# Antibody substitutions against a biphenyl dioxygenase ferredoxin

A loop tryptophan was the most distinctive residue at this site on the ferredoxin subunit of a bacterial biphenyl dioxygenase system. Around it lay histidines, acidic residues, and strands carrying a tyrosine and a methionine.

Target sequence: MKFTRVCDRRDVPEGEALKVESGGTSVAIFNVDGELFATQDRCTHGDWSLSDGGYLEGDVVECSLHMGKFCVRTGKVKSPPPCEALKIFPIRIEDNDVLVDFEAGYLAP

Starting antibody Fv: VH: QITLKESGPTLVKPTQTLTLTCTFSGFSSDTSGLFLSWIRQPPGKALEWLASIDRRDKAHYNPSLKSRLTVTKDTSKNQVVLTMTNMDPVDTATYYCARLSKGTFDYWGQGTLVTVSS VL: DIQMTQSPSSLSTSVGDRVTITCRASQDIRDFAAWYQQKPGKAPKLLIYDADKLESGVASRFSGSGSGTDFTFTISSLQPEDVATYFCQQYYSQPLTFGQGTKLEIK

The two are predicted to dock like this:
Amino acid sequence: MKFTRVCDRRDVPEGEALKVESGGTSVAIFNVDGELFATQDRCTHGDWSLSDGGYLEGDVVECSLHMGKFCVRTGKVKSPPPCEALKIFPIRIEDNDVLVDFEAGYLAP
Amino acid sequence: QITLKESGPTLVKPTQTLTLTCTFSGFSSDTSGLFLSWIRQPPGKALEWLASIDRRDKAHYNPSLKSRLTVTKDTSKNQVVLTMTNMDPVDTATYYCARLSKGTFDYWGQGTLVTVSS
Amino acid sequence: DIQMTQSPSSLSTSVGDRVTITCRASQDIRDFAAWYQQKPGKAPKLLIYDADKLESGVASRFSGSGSGTDFTFTISSLQPEDVATYFCQQYYSQPLTFGQGTKLEIK
């Protein structure tokens, strides 16, 4: 486990997303009802940022380019056209520090 | 019937700010996956995407021009407004309002030629 | 930025001929290519999307093919009303970018 501090928790307001990067890996952090979730930032269908180019409604992010939908909790596809799930990343909060393990991206079972 | 129409000045001087308005009808700007977009075409040259704005008013800009562009939407008037600062003669182009749907531009306005000249 | 390079830049041919225009992307864009027709003084019209899918209301003589970096647009039998500039677009990644165009004329 190699957690890196990426931001203050207040940098990701409720219903919002933030892109964070380390070592060439981009991760999107989503705030859903005060809880933070981390996925790969790039849509699996086209090369679009989900934090900057996505639309979060509840716990579902819509890629704005082709309208693929993903659950931000699990990375799983919620609607076509994408057929591949997003990698999700370990994330935790220590006080107000948000930490992500950029090397531990995985596909939820 | 889906329509888009550009309006604004056709002549601006160098260093001035251009403001163009797109008035649209026949579709809701709240529709998922639809963007109102600005694209320009210099005479005899390729089209250049400038900006798009989504159903929740989040704007996306061409990085090469981002510092000069602002796009806003007024849903009550069915209008999208482009502001482009510090105009230069190289910015002379036909400016189009278009609807972006799933990555392609399926409906276009007639365009408006904006000439930047002393 | 992904460059879209078209070939040829212009083409003059006869009514009834098969027309082929190519577009090359500077990187793999999967099937995220579209083709437009633009007549003089008019806005572009979308013809083909997702590399090979015909837009609704577009004549069946128009078609597209390709994936990855190499894309082809075809008019199976040129008609007089097809005189226009044709160009491709990628929508794999921002910024959205267009080819420089191919001017099509009739001999």

Antibody residues are marked HC (heavy chain) or LC (light chain) and numbered sequentially along each chain, while unmarked residues belong to the target. Each step changed the template, meaning the best design up to that point. Nothing was measured: the structures were predicted, and every outcome came from a computed score of the interface.

## Step 1: LC Y91H

LC Y91, in CDR-L3, only grazed target W48, L65 and H66. Its substitution by histidine was predicted to be tolerated, without gain, so the template stayed. The histidine hydrogen-bonded to H66 through both backbone and side chain, and the contacts did not explain why this brought no benefit.

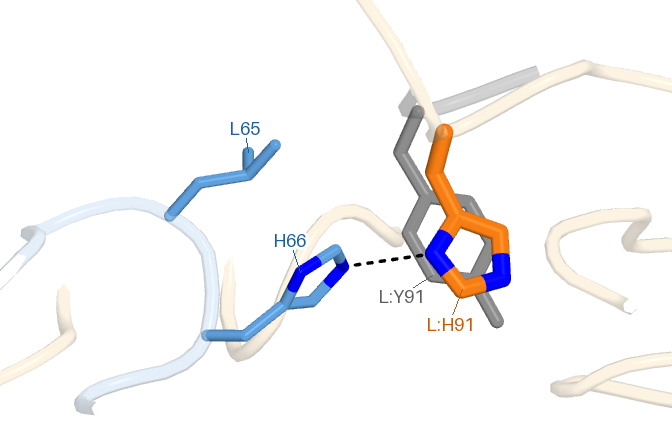
LC Y91H beside L65 and H66, with the old side chain gray, the new one orange and target residues blue. Throughout, dashed lines are the polar contacts of just the one model drawn; the discussion ignores those that don't recur across predictions.

## Step 2: HC R56V

In CDR-H2, HC R56 lay against the strand residue Y55. Valine here was level with the template by the score and was not kept. It still touched Y55, although neighboring HC R55 lost its salt bridge to E57. Contact with this ring apparently did not require arginine.

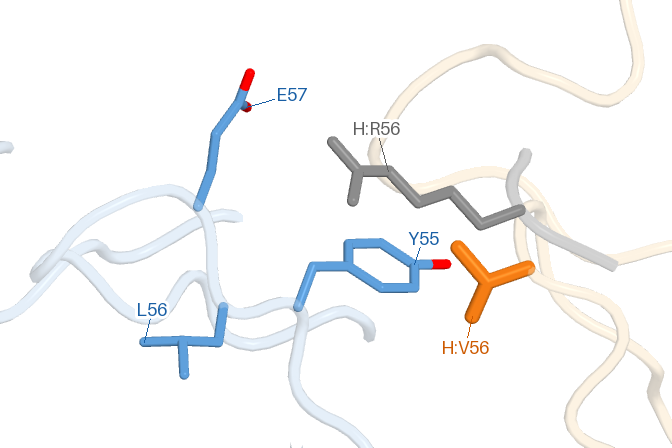
HC R56V with target Y55, L56 and E57.

## Step 3: HC S32G + LC Y91R

HC S32, in CDR-H1, formed a hydrogen bond to E62, while LC Y91 sat loosely by W48, L65 and H66. The double substitution was inferior by the score and was dropped.

Glycine gave up the E62 bond and only brushed M67. Arginine rested against H66 and hydrogen-bonded to it, but LC F32 lost its H66 contact and HC R55 its bridge to E57. Either the missing hydroxyl or crowding by arginine could have been responsible.

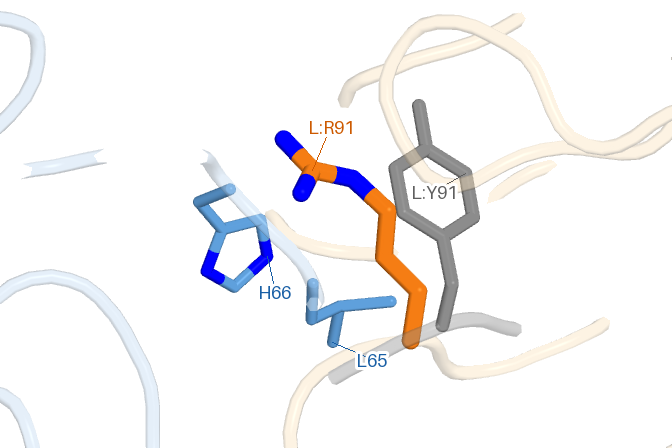
LC Y91R with target L65 and H66.

## Step 4: LC F32L

The ring of LC F32, in CDR-L1, rested against H45 and H66. Leucine was predicted to be advantageous and entered the template. It touched the same histidines, while LC S93 lost a hydrogen bond to D47. A smaller aliphatic group may have fitted beside the histidines more easily, though the contacts alone did not account for the gain.

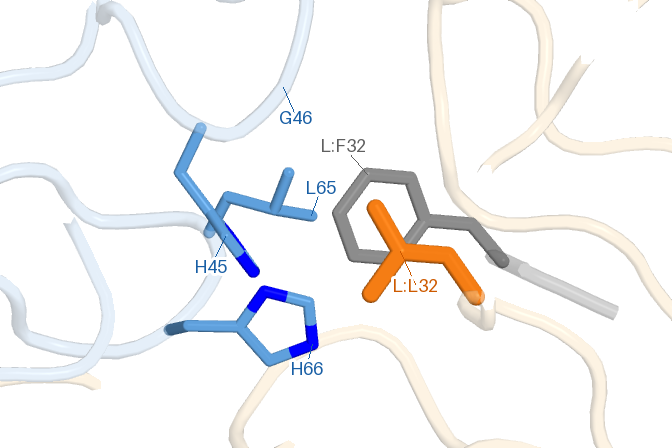
LC F32L with target H45, G46, L65 and H66.

## Step 5: HC R56K

Lysine replaced HC R56, which leaned on Y55. The score was essentially unchanged, and the template kept arginine. Lysine preserved both the charge and the Y55 contact. Together with the valine result, this suggested that quite different side chains could supply the carbon surface that met the ring.

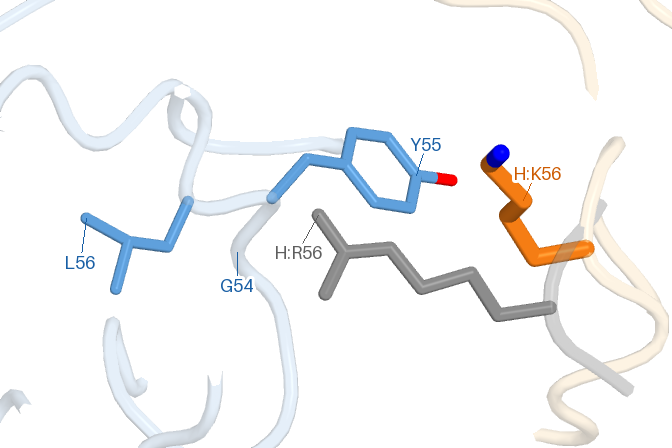
HC R56K with target G54, Y55 and L56.

## Step 6: LC Y91H

Histidine was tried again in the template carrying LC L32, where LC Y91 lay against H66. This variant was superior by the score and became the template.

Backbone and side chain again hydrogen-bonded to H66, and LC S93 regained its bond to D47. A compact polar ring plausibly suited the target histidine. Since the only difference from step 1 was LC F32L, the benefit seemed to depend on that neighbor, which also touched H66.

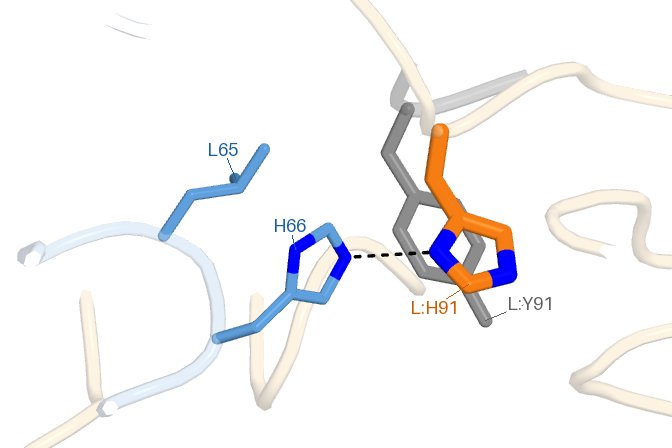
LC Y91H with target L65 and H66.

## Step 7: LC Q94A

LC Q94, in CDR-L3, made contact with W48. Shortening it to alanine was predicted to be tolerated, and the template did not change. Alanine still reached W48, although the bond from LC S93 to D47 disappeared. The glutamine amide therefore seemed to contribute little.

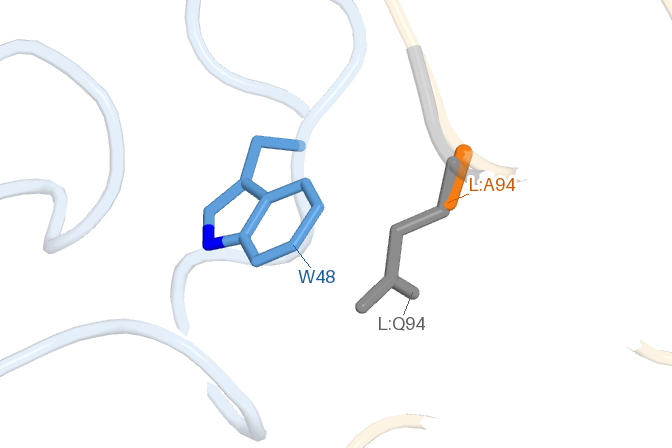
LC Q94A with target W48.

## Step 8: LC Q94A + LC L96F

LC Q94 touched W48, whereas LC L96, in the same loop, had no consistent target contact in this template. The pair was predicted to be advantageous, and both substitutions were carried forward.

Alanine stayed against W48, and phenylalanine reached both W48 and L65. CDR-H1 contacts also shifted: HC L34 now touched W48 and S64 and made a backbone hydrogen bond with S64, while HC S32 let go of E62 and HC F35 of S64. Because alanine alone had been neutral, the gain probably came from the larger ring filling space on this hydrophobic patch. Whether it needed alanine beside it was not tested.

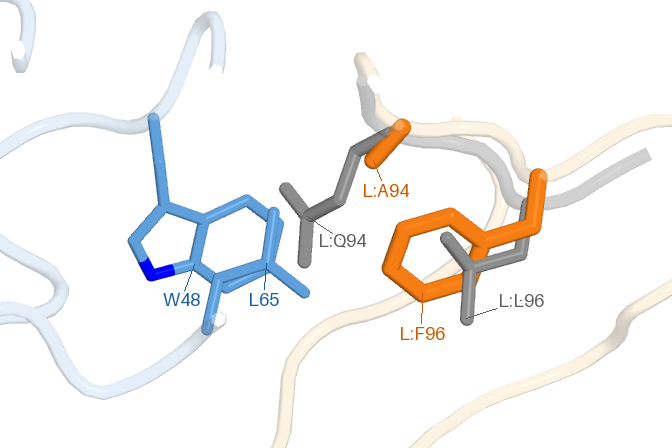
LC Q94A + LC L96F with target W48 and L65.

## Step 9: LC R30K

LC R30, in CDR-L1, hydrogen-bonded to the backbone of T44 and H45, lay against H45 and formed a salt bridge with E84. Lysine made no clear difference by the score and was not adopted.

It retained only the bonds to the target backbone. Elsewhere, HC R55 lost its backbone bond to Y55, and HC K58 its salt bridge to D52. Donating hydrogen bonds to the loop, which either basic residue could do, may have been sufficient.

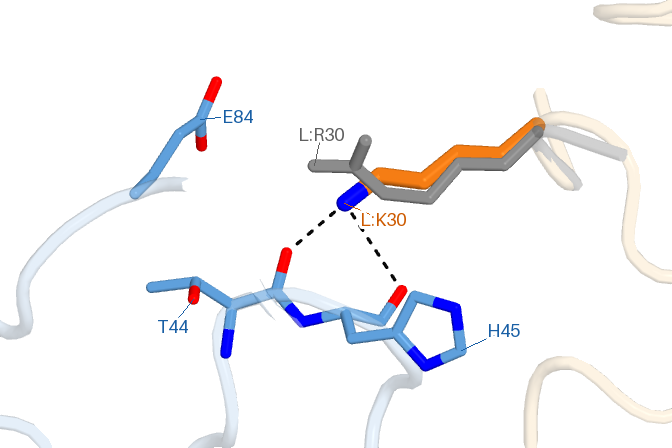
LC R30K with target T44, H45 and E84.

## Step 10: HC L34Y

HC L34 touched W48, S64 and L65 and shared a backbone hydrogen bond with S64. Tyrosine was predicted to be tolerated, but leucine stayed in the template.

The tyrosine made no lasting target contact. HC R55 lost its bond to Y55 and its bridge to E62, and HC K58 its bond to the D52 backbone. However, HC F35 moved onto W48 and S64, and HC S32 bonded to E62 again. CDR-H1 seemed to have an alternative arrangement that made up for the losses.

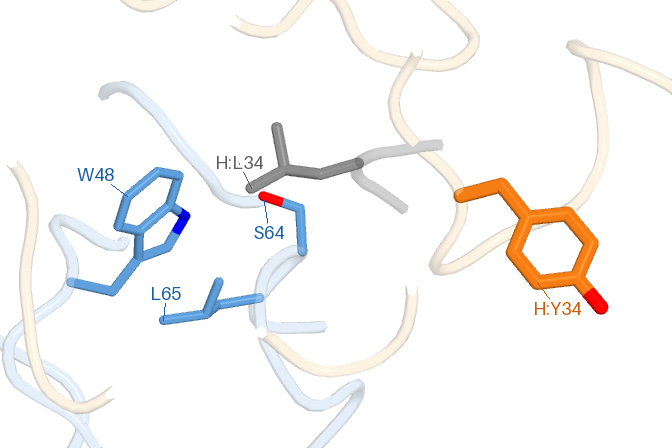
HC L34Y with target W48, S64 and L65.

## Step 11: HC R55I + LC L32H

HC R55, in CDR-H2, lay on Y55, bonded to it through its own backbone and formed a salt bridge with E62. LC L32 touched H45 and H66. Changing both was predicted to be damaging, so neither substitution was kept.

Isoleucine scarcely reached Y55. Histidine touched H45 and bonded to its backbone but left H66. CDR-H1 also switched, with HC F35 taking over W48 and S64 from HC L34, and HC S32 bonding to E62. Thinner coverage of either Y55 or H66 could have explained the decline.

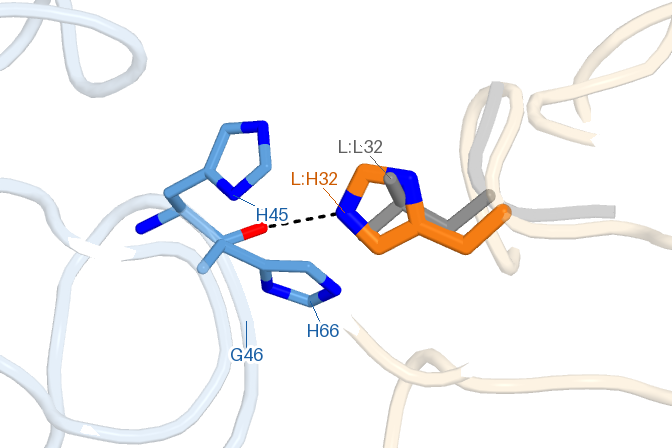
LC L32H with target H45, G46 and H66.

## Step 12: LC Y92S

LC Y92, in CDR-L3, covered G46 and D47 and made a backbone-to-backbone hydrogen bond with D47. The serine variant was inferior by the score and was set aside. The bond survived, but the packing vanished, and CDR-H1 switched as in step 11. Glycine leaves a loop's backbone exposed, and a broad ring probably covered that surface better than serine could.

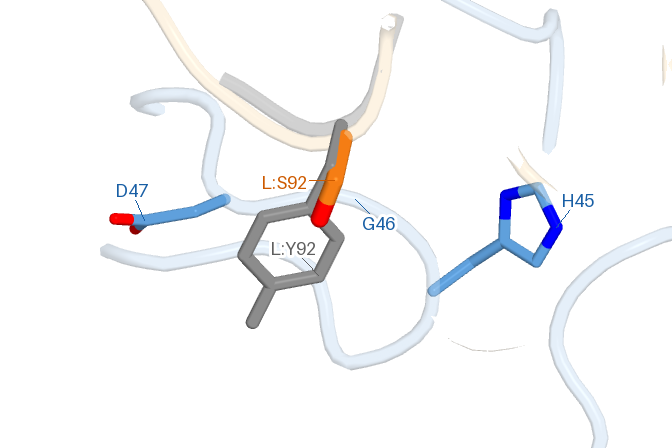
LC Y92S with target H45, G46 and D47.

## Step 13: HC D54L + LC Y92F

HC D54, in CDR-H2, touched Y55, while LC Y92 covered G46 and D47 and bonded to the D47 backbone. Together the substitutions were predicted to be damaging, and the template stood.

Both new residues kept those contacts, and CDR-H1 switched as in step 11, so the contacts offered no clear explanation. Each substitution removed a polar group, but the cost could not be assigned to either.

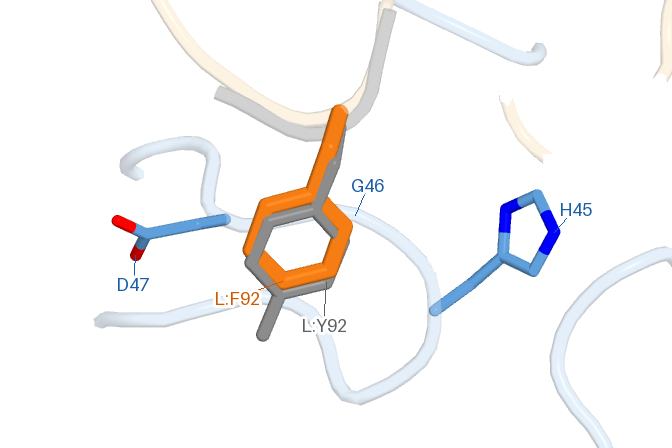
LC Y92F with target H45, G46 and D47.

## Step 14: LC H91Y

LC H91 held H66 through backbone and side-chain hydrogen bonds. Restoring the starting tyrosine gave a design far inferior by the score, and histidine remained.

Tyrosine lay against H66 and kept the backbone bond, but not the side-chain bond. LC R30 also lost its T44 bond, H45 packing and E84 salt bridge. The bulkier ring may have both removed a polar contact and unsettled CDR-L1. An exchange that had been neutral in the starting antibody thus mattered greatly in these surroundings.

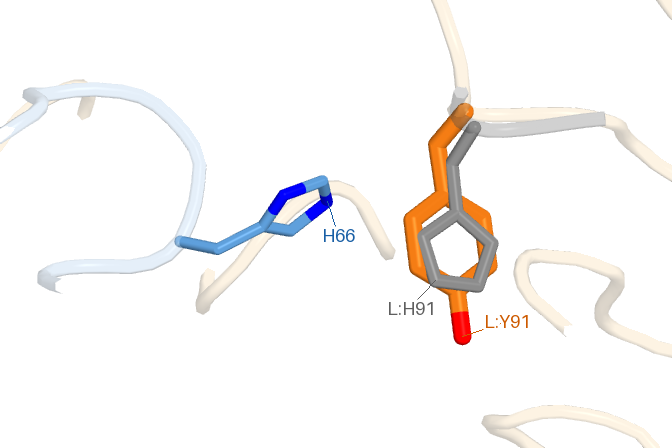
LC H91Y with target H66.

## Step 15: HC R55W

Tryptophan replaced HC R55, which had packing and a backbone bond with Y55 and a salt bridge with E62. The result was superior by the score and became the template.

The indole spanned Y55, S64 and M67 without either polar interaction, and HC F35 took over W48 and S64 from HC L34. Broad contact with the tyrosine and methionine probably outweighed the salt bridge. The smaller isoleucine of step 11 had not reached across this surface, suggesting that size mattered as well as hydrophobicity.

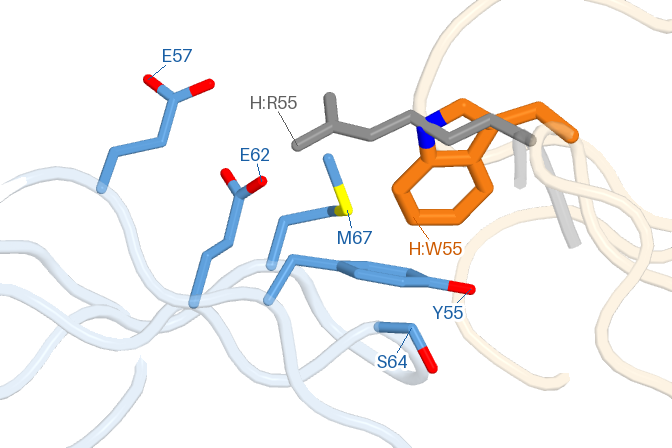
HC R55W with target Y55, E57, E62, S64 and M67.

## Step 16: LC H91L

LC H91, still bonded to H66 through backbone and side chain, was exchanged for leucine. This was predicted to be damaging and was not retained.

Leucine only skimmed L65 and H66, and HC K102, in CDR-H3, lost its backbone bond to H66. New contacts from HC F35 and HC G103 to L65, and from LC S93 to D47, evidently did not compensate. Being smaller than tyrosine seemed insufficient without histidine's hydrogen bonding.

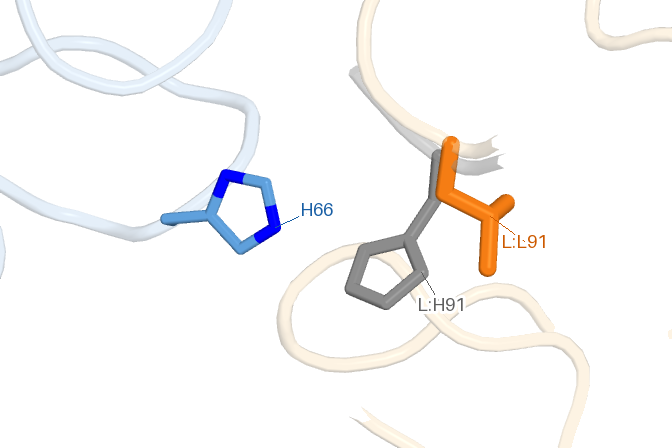
LC H91L with target H66.

## HC R55W + LC F32L + LC Y91H + LC Q94A + LC L96F

The best design was the template from step 15. It was far superior to the starting antibody by the score, and its interface was predicted with confidence.

Final sequence: VH: QITLKESGPTLVKPTQTLTLTCTFSGFSSDTSGLFLSWIRQPPGKALEWLASIDWRDKAHYNPSLKSRLTVTKDTSKNQVVLTMTNMDPVDTATYYCARLSKGTFDYWGQGTLVTVSS VL: DIQMTQSPSSLSTSVGDRVTITCRASQDIRDLAAWYQQKPGKAPKLLIYDADKLESGVASRFSGSGSGTDFTFTISSLQPEDVATYFCQQHYSAPFTFGQGTKLEIK

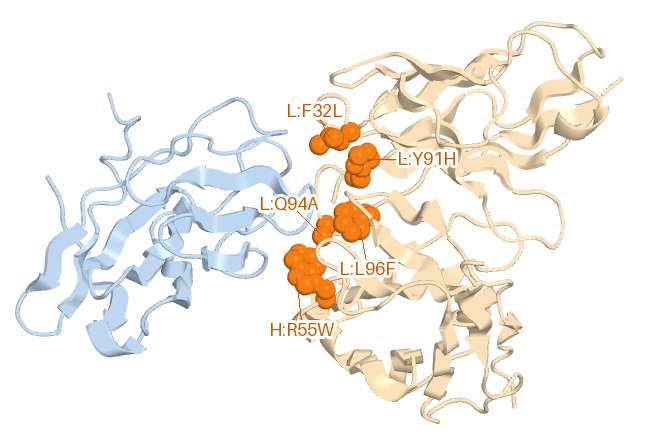
The whole final complex, with the target pale blue, the antibody pale orange and side chains that differ from the start as orange spheres.

## What the predictions favored

Around the target histidines, the predictions favored histidine at LC 91, bonded to H66 through backbone and side chain, together with leucine at LC 32 against H45 and H66. Aromatic rings carried much of the remaining interface: LC F96 on W48 and L65, LC Y92 over G46 and D47, and HC W55 across Y55, S64 and M67. There was more latitude at HC 56 (valine or lysine), HC 34 (tyrosine), LC 30 (lysine) and LC 94 (alanine).

The predictions argued against tyrosine or leucine at LC 91 once LC L32 was present, and against shrinking LC Y92 to serine. HC S32G + LC Y91R, HC R55I + LC L32H and HC D54L + LC Y92F were disfavored as pairs, with individual effects unresolved. Overall, the modelled site preferred a compact hydrogen-bonding partner for H66 and broad rings on the surfaces around W48 and Y55.